The target was TnsA, the endonuclease subunit of a bacterial heteromeric transposase.

Target sequence: MPVRRIPKSYRNVTGIYASSKSIDSAMFESTLERDFITLLEFDSHVLEFEVQPVKIEWTDQNGKRHRYFPDVIFKRKTEYGVETVLVEVKYRSDLKKDWDELKPKLKAGLHYAKQQDWKFKIMSEIEIRTVLQKNAKFLQPFIRRGADREGDMDLLDNKLRELKNSTPAQLLSELVQSDWDKAALLPTLWYLIGTRQIICDLENSPLNMNTPIHWKA

Starting nanobody, numbered sequentially along the chain: QVQLVETGGGLVQPGGSLRLSCTASGYTRRGAASNWVRQAPGKGLEWLSGIRAITGKKYYVDSVKGRFTISRDNAKNTLYLQMNSLQPDDTAVYFCARTEGRGGEEGEEYWGQGTQVTVSS

Predicted structure:
Amino acid sequence: MPVRRIPKSYRNVTGIYASSKSIDSAMFESTLERDFITLLEFDSHVLEFEVQPVKIEWTDQNGKRHRYFPDVIFKRKTEYGVETVLVEVKYRSDLKKDWDELKPKLKAGLHYAKQQDWKFKIMSEIEIRTVLQKNAKFLQPFIRRGADREGDMDLLDNKLRELKNSTPAQLLSELVQSDWDKAALLPTLWYLIGTRQIICDLENSPLNMNTPIHWKA
Amino acid sequence: QVQLVETGGGLVQPGGSLRLSCTASGYTRRGAASNWVRQAPGKGLEWLSGIRAITGKKYYVDSVKGRFTISRDNAKNTLYLQMNSLQPDDTAVYFCARTEGRGGEEGEEYWGQGTQVTVSS
Repeated sequence: MPVRRIPKSYRNVTGIYASSKSIDSAMFESTLERDFITLLEFDSHVLEFEVQPVKIEWTDQNGKRHRYFPDVIFKRKTEYGVETVLVEVKYRSDLKKDWDELKPKLKAGLHYAKQQDWKFKIMSEIEIRTVLQKNAKFLQPFIRRGADREGDMDLLDNKLRELKNSTPAQLLSELVQSDWDKAALLPTLWYLIGTRQIICDLENSPLNMNTPIHWKA
Repeated sequence: QVQLVETGGGLVQPGGSLRLSCTASGYTRRGAASNWVRQAPGKGLEWLSGIRAITGKKYYVDSVKGRFTISRDNAKNTLYLQMNSLQPDDTAVYFCARTEGRGGEEGEEYWGQGTQVTVSS
């Protein structure tokens, strides 16, 4: 089948990709926004998310009209139901530098979200670039790859069920002797950890070969 | 992994109506806009309408506003296009397309095979 692309009129009608950001700004911002998307993909309570979900039009005190495109929206399961959160991703330095310019825009975002019964949050590198985010980023390729050797999943799960508690180093040494064989099992172990079939602390310490891991009952 | 299949095309008289359906199989948590795009004989692609995954906001190109209505049934994972007051220049292959993120240059796009709509006496 020939490759098709959505025509440019999509952007003209929706305004979703209107350049409120310069080309240079888009190249720099993708890193923090990408780090946030990694967290959303990794969070098992996040049901759905999308980038640049809405155009918000607002008028300043001088009558001039402006457009604002928040970065992300997501739905998250909580103990009380599903919440929808509209998110602006911004470095703290940009918030400080440009606050007078940003404040009216962010207030418009908050007001819009409130009308929709959504939450509005600003997420900076402080909230995004945590230990959890680094672990999620490390695990992401293994989650995407999947478990291509299903026998290895059973081998690791059965051994950890027997041990109850272990570490990656100990678990692999219980199963195989050579470093080659340990390396062959390791992607499947990372897959099991990343899909929460094996439990460990991903929030407070970097994941490594000595991380305590636990069998999930 | 997302696969899209359009149905509901056919031959219709001028002034008539058709409803197109697009059923998706597969799933991604990264939300997307769902779109209808058409290609008339010998012409380029024309975007017609879209609906956002989470907000549900609907968009139309001016030439179809008031005649075409986009909708979806999330339980059936199906996108619809109700087309009324059809004219011969609506004759085209109609595609559904789903974008991730910003679409086009910045995101993955998934397309169906298309369904033919012919408006002729």

All structures and outcomes described here were predicted by a structural model and, although plausible, have not been verified by experiment.

## Round 1: G31V and Y59Q

The starting nanobody served as the first template, the best design so far on which replacements were made. Combining G31V in CDR1 with Y59Q in CDR2 was predicted to be damaging. G31 had formed a main-chain hydrogen bond with target F49, while Y59 had rested against target V13 and T14. The variant could not be placed reliably, so crowding by valine and loss of aromatic packing remained only possible explanations.

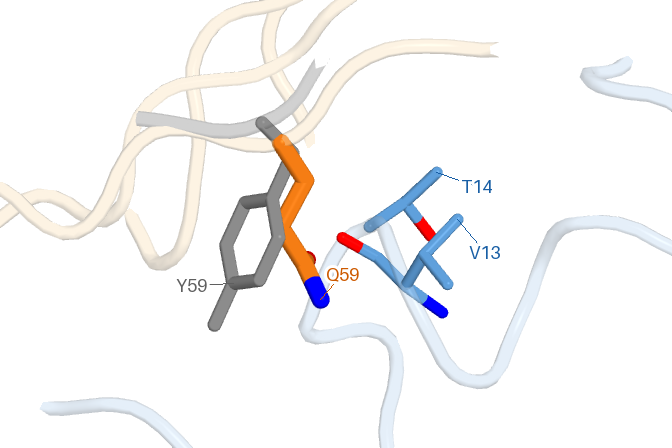
Y59Q, with the old side chain in gray, the new one in orange and target residues V13 and T14 in blue. Only one of the repeated predictions is pictured each time, with dashes for its possible hydrogen bonds; the text goes by what most predictions agree on, which may be fewer bonds.

## Round 2: E106G and G107P

The CDR3 pair E106G and G107P came out ahead in the prediction and entered the template. Neither position held a steady contact before or after. Elsewhere, binder R102 gained a salt bridge to target D71, and binder I54 lost contact with target K75. Moving the flexible glycine and adding a rigid proline may have helped indirectly by reshaping the loop.

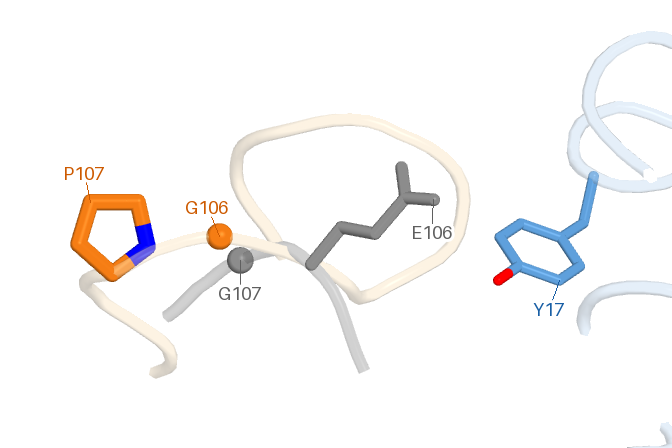
E106G and G107P, shown with target Y17.

## Round 3: R52M and T99S

With R52M in CDR2 and T99S in CDR3, the nanobody was predicted to bind more weakly. R52 had formed a salt bridge with target E50 and hydrogen bonds to the backbone of target V51 and Q52. Methionine, which is uncharged and has no side-chain donor, merely lay against E50. The smaller S99 lost threonine's contact with target I6, and the pose shifted. Either replacement could have contributed, and neither was kept.

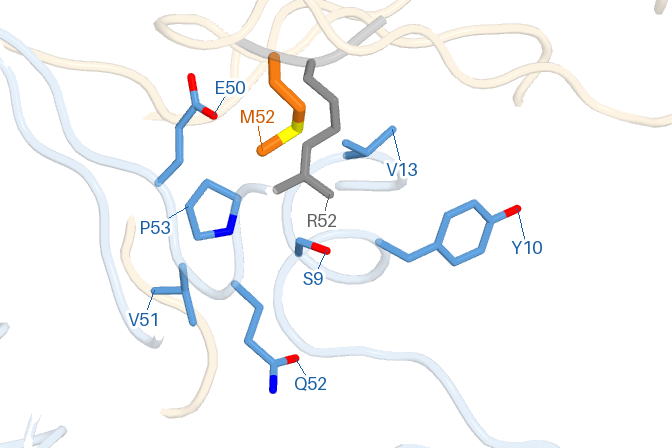
R52M among target residues including E50, V51, Q52 and P53.

## Round 4: R29I and A32S

R29I and A32S, both in CDR1, were predicted to be tolerated but brought no gain, so the template stood. R29 had hydrogen-bonded to the backbone of target E41, D43, V46 and F49, whereas A32 had only grazed target E50. Neither new residue made a lasting contact. Because the nanobody adopted a different pose, the result did not show that arginine was dispensable in the original one.

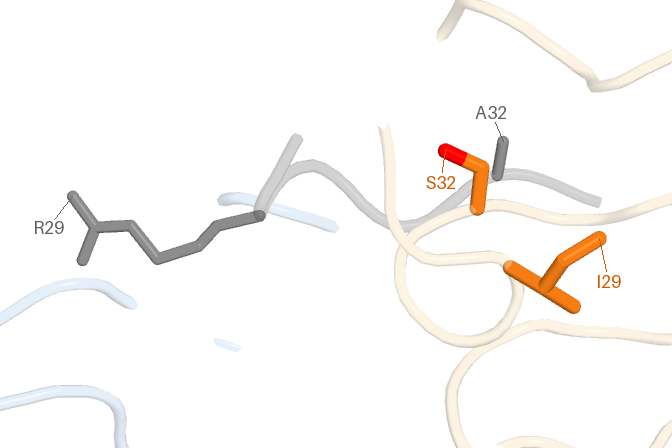
R29I and A32S, with the old binder laid onto the new pose and no target residue near enough to draw.

## Round 5: R30F and A33Y

Introducing R30F and A33Y into CDR1 was predicted to be severely damaging. In the template, R30 lay against target F49 and A33 against target Y10. Those aromatic neighbours may have left too little room for additional rings, but the variant had no dependable pose in which to check this, and it was discarded.

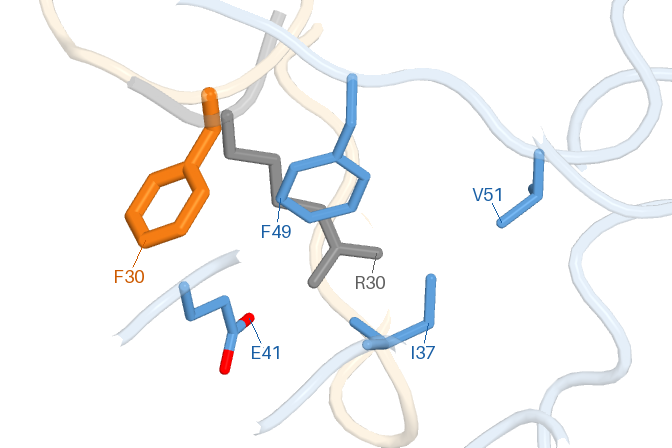
R30F with target I37, E41, F49 and V51.

## Round 6: A53S, G101Y and G103A

A variant carrying A53S in CDR2 with G101Y and G103A in CDR3 was predicted to bind more tightly and became the template. All three positions had previously only brushed the target. Y101 now packed against target F28, E29, I37 and V51 and hydrogen-bonded to E29, a fitting role for a nonpolar ring with a polar tip. A103 met target I37 and T38, and its backbone bonded to target E41 and R144. The S53 backbone bonded to target E50.

Together these gains apparently outweighed the loss of binder R102's salt bridges to target E33 and D71 and its new proximity to the like-charged target R144.

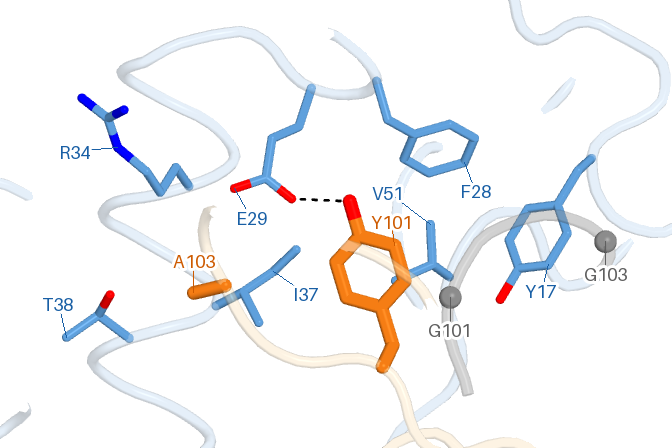
G103A and G101Y near target F28, E29, I37, T38 and V51, with the old binder laid onto the new pose.

## Round 7: R30G and P107I

R30G in CDR1 and P107I in CDR3 came out level with the template in the prediction and were not retained. Glycine gave up arginine's packing against target E41 and F49 and its hydrogen bond to the target D43 backbone, keeping only a glancing contact with F49. Binder position 107 exchanged target I23 for Y17. Either the R30 side chain contributed little, or the isoleucine compensated for its removal.

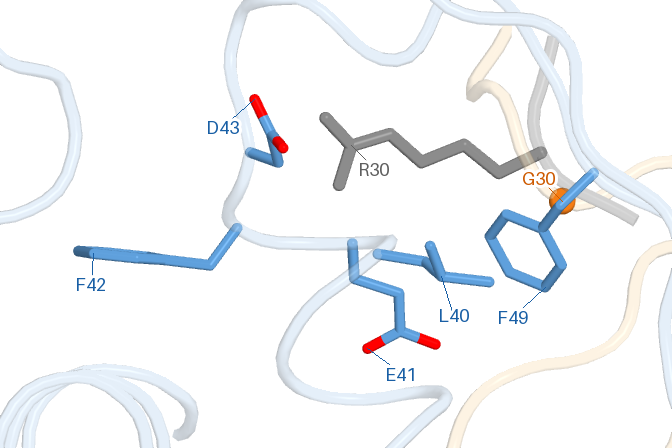
R30G beside target L40, E41, F42, D43 and F49.

## Round 8: R29I and R30G

Removing both CDR1 arginines through R29I and R30G left the variant far behind in the prediction. In this template R29 only skimmed target L47 to F49, while R30 engaged target E41, D43 and F49. The variant found no convincing placement. Since each replacement had been tolerated in another pairing, the loop may have needed at least one arginine to donate hydrogen bonds to this stretch of target backbone.

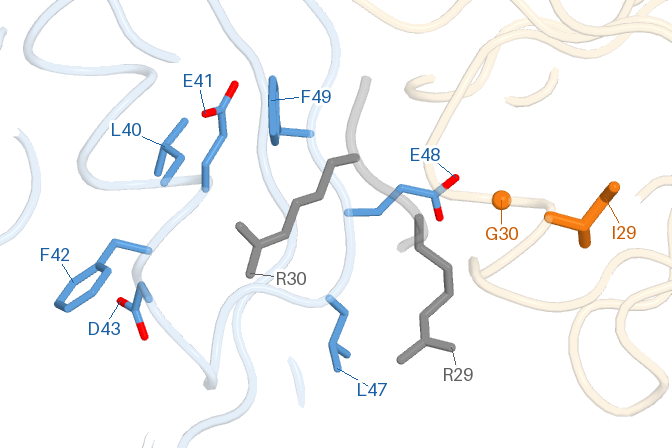
R29I and R30G near target E41, D43, L47 and F49, with the variant laid onto the earlier design's pose.

## Round 9: I54W and Y59M

The CDR2 replacements I54W and Y59M were predicted to weaken binding greatly. I54 had fitted against target strand residues E48 to E50 and I73 to K75, and Y59 had touched target T14. Tryptophan may have been too bulky for the site that isoleucine occupied, although without a reliable model of the variant its effect could not be traced or separated from that of methionine.

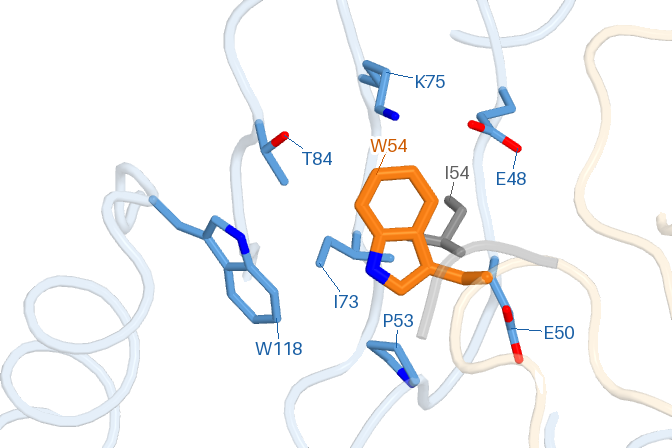
I54W with target residues including E48, E50, I73 and K75.

## Round 10: Y59N and A103R

Y59N in CDR2 together with A103R in CDR3 came out behind in the prediction. Arginine reached to target T195, abandoning alanine's contacts with target I37, T38, E41 and R144. N59 bonded to the backbone of target V13 in place of tyrosine's packing against T14. The pose shifted, and binder G31 lost its bond to target F49. A long, charged side chain plausibly could not use the space that suited alanine.

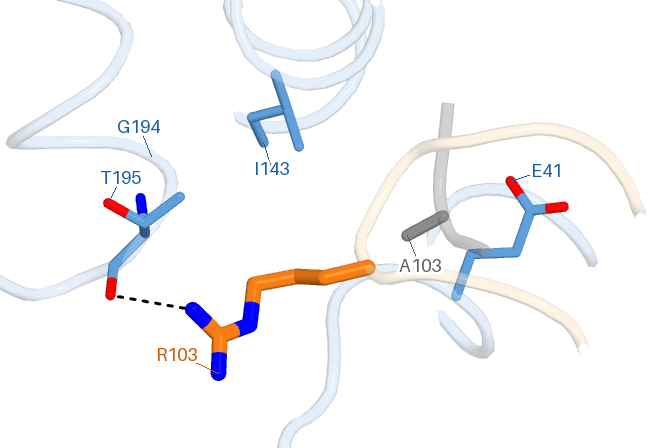
A103R with target E41, I143, G194 and T195, the old binder laid onto the new pose.

## Round 11: R29A and R102Y

Weaker binding was predicted for R29A in CDR1 combined with R102Y in CDR3. Tyrosine preserved the packing against target R144 while removing a like-charge pairing, and alanine lost only light contacts with target L47 to F49, so the local changes did not readily explain the result. The cost may have arisen elsewhere, as binder R52 parted from target I16 and P53, and binder Y101 from target F28.

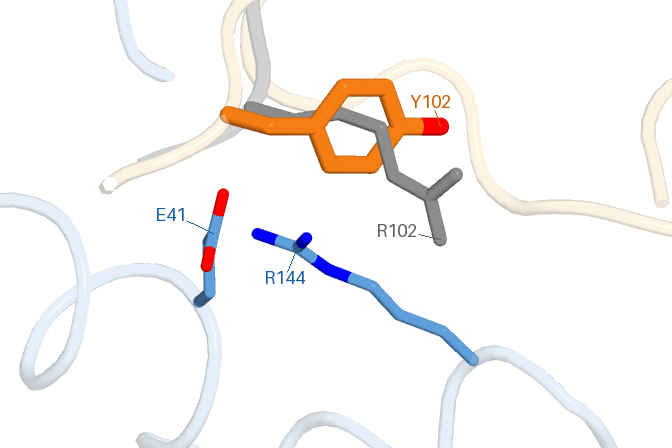
R102Y beside target E41 and R144.

## Round 12: S53Y and Y59P

S53Y and Y59P in CDR2 were predicted to be tolerated, leaving the template unchanged. Y53 kept the main-chain bond to target E50 and added packing against target E48, while P59 met target V13 instead of T14. Neighbouring contacts were both gained and lost. At least in this combination, position 53 accepted a large ring and position 59 did not require an aromatic one.

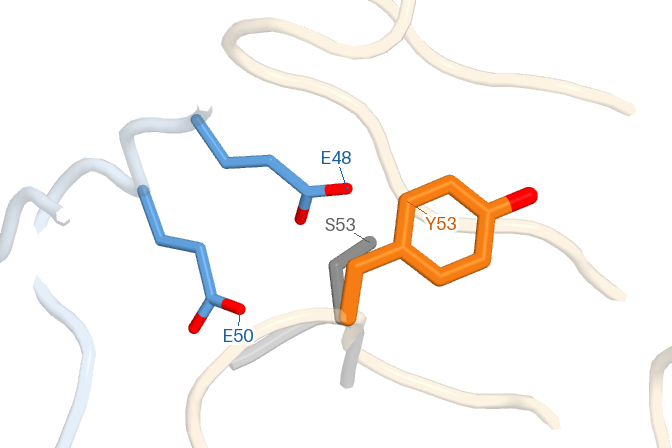
S53Y beside target E48 and E50.

## Round 13: R52Y and Y101F

Pairing R52Y in CDR2 with Y101F in CDR3 was predicted to be highly damaging. The first replacement removed the charge that had paired with target E50, and the second removed the hydroxyl available to bond with target E29. No trustworthy pose emerged, but the result was consistent with round 3 in suggesting that a neutral side chain was a poor substitute for R52.

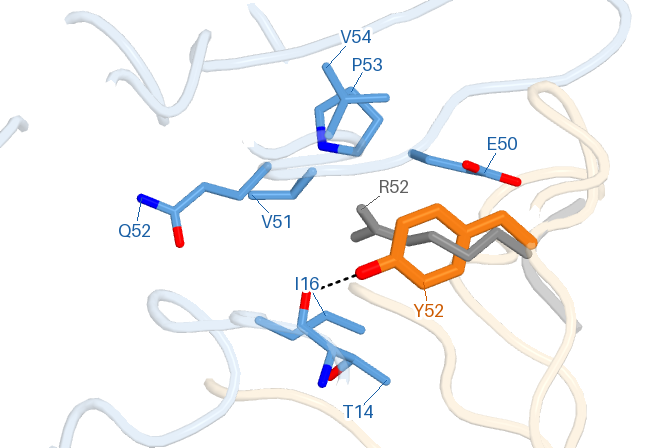
R52Y among target residues including I16, E50, Q52 and P53.

## Round 14: Y59S and A103W

The variant with Y59S in CDR2 and A103W in CDR3 was predicted to bind more weakly. Tryptophan kept the backbone bond to target E41 but lay against target Q140, I143 and R144 rather than I37 and T38. Serine scarcely reached target V13, and binder G31 again lost its bond to target F49. The pattern suggested a preference for a small residue at 103, although Y59 had also changed here, as in round 10.

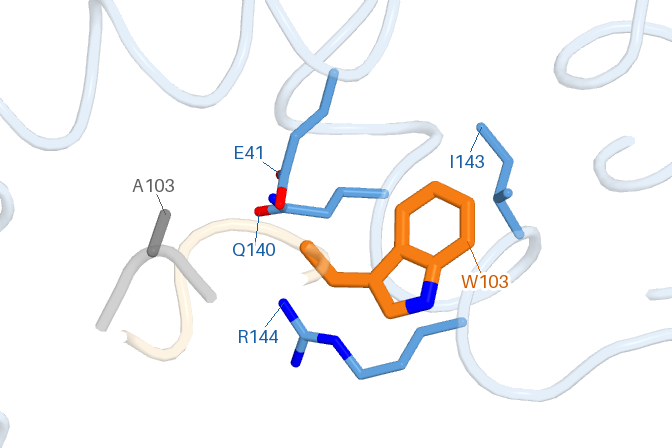
A103W with target E41, Q140, I143 and R144, the old binder laid onto the new pose.

## Round 15: N35W, Y59L and Y101F

N35W, Y59L and Y101F, one in each CDR, together came out far behind in the prediction. W35 contacted target I6 and T14 instead of Y10, and L59 made only marginal contact with target I16. F101 retained target V51 and gained I23, but lost F28, I37 and the hydrogen bond to E29. The tyrosine hydroxyl may have helped position the ring, although Y101F was never tested alone.

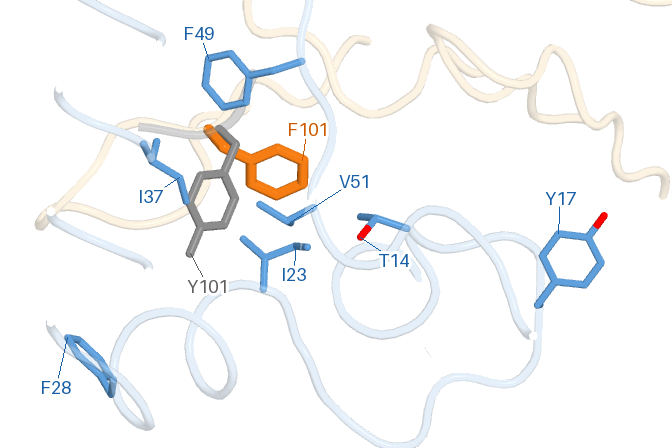
Y101F with target residues including I23, F28, I37 and V51.

## Round 16: R30G and A32S

R30G and A32S in CDR1 were predicted to be advantageous and were carried into the template. The contacts offered little explanation: G30 only grazed target F49, S32 only grazed target E50, and the bonds from R30 and G31 to the target backbone disappeared, although binder R52 gained a hydrogen bond to target Y10. Each replacement had appeared earlier in a neutral pair, suggesting that its effect depended on the accompanying change.

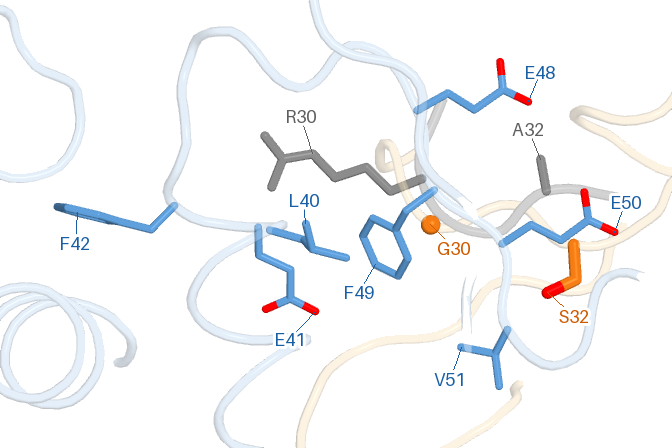
R30G and A32S near target residues including E41, F49 and E50.

## Round 17: K57I and T99V

Tighter binding was predicted for K57I in CDR2 with T99V in CDR3, and both were kept. T99 had made only slight contact with target I6, whereas valine, similar in shape but nonpolar, packed against target I16. I57 lightly approached target P53 and V54, where lysine had held no stable contact. Both changes plausibly suited these hydrophobic surroundings, and binder framework residues L45 and W47 gained contacts with target P7 and T14, respectively.

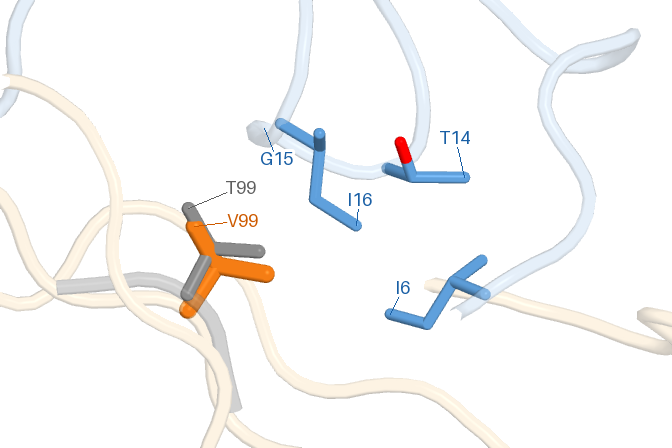
T99V with target I6, T14, G15 and I16.

## The resulting design

The template from round 17 was the best design overall. It carried R30G, A32S, A53S, K57I, T99V, G101Y, G103A, E106G and G107P, and came out far ahead of the starting nanobody in the prediction, with an interface modelled at moderate confidence.

Final sequence: QVQLVETGGGLVQPGGSLRLSCTASGYTRGGSASNWVRQAPGKGLEWLSGIRSITGIKYYVDSVKGRFTISRDNAKNTLYLQMNSLQPDDTAVYFCARVEYRAGEGPEEYWGQGTQVTVSS

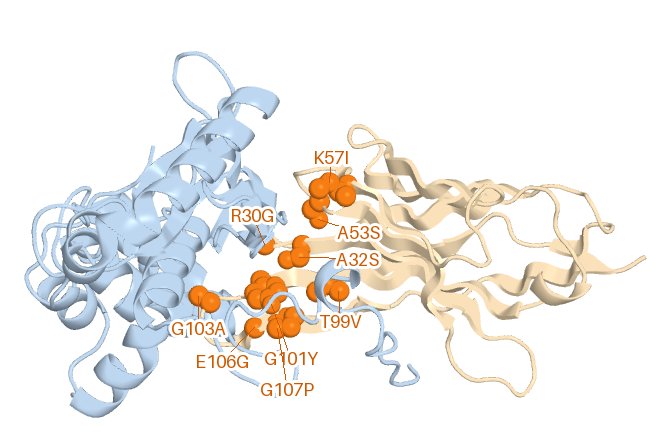
The final complex, with the target in pale blue, the binder in pale orange and side chains that differ from the start as orange spheres.

## What the predictions favored

Along the target strand spanning L47 to V51, the predictions favored main-chain hydrogen bonding supported by binder R29, R52 and I54. R29 also bonded to the backbone of target E41, D43 and V46, R52 supplied a positive partner for target E50, and I54 provided a medium-sized hydrophobic side chain between the strands. Near the target's N-terminus, binder L45, W47, F95 and W111 provided nonpolar packing, although they were never varied.

In CDR3, the favored combination was valine at 99 against target I16, a small residue at 103 against target I37 and T38, and tyrosine at 101, which in the final model touched target V51 and bonded to the target S19 backbone.

Because replacements always came in groups, these individual preferences remained inferences. Within that limit, the predictions favored avoiding a neutral residue at binder position 52, phenylalanine at 101, the loss of both CDR1 arginines, aromatic rings at 30 and 33 together, and much larger side chains at 35, 54 or 103.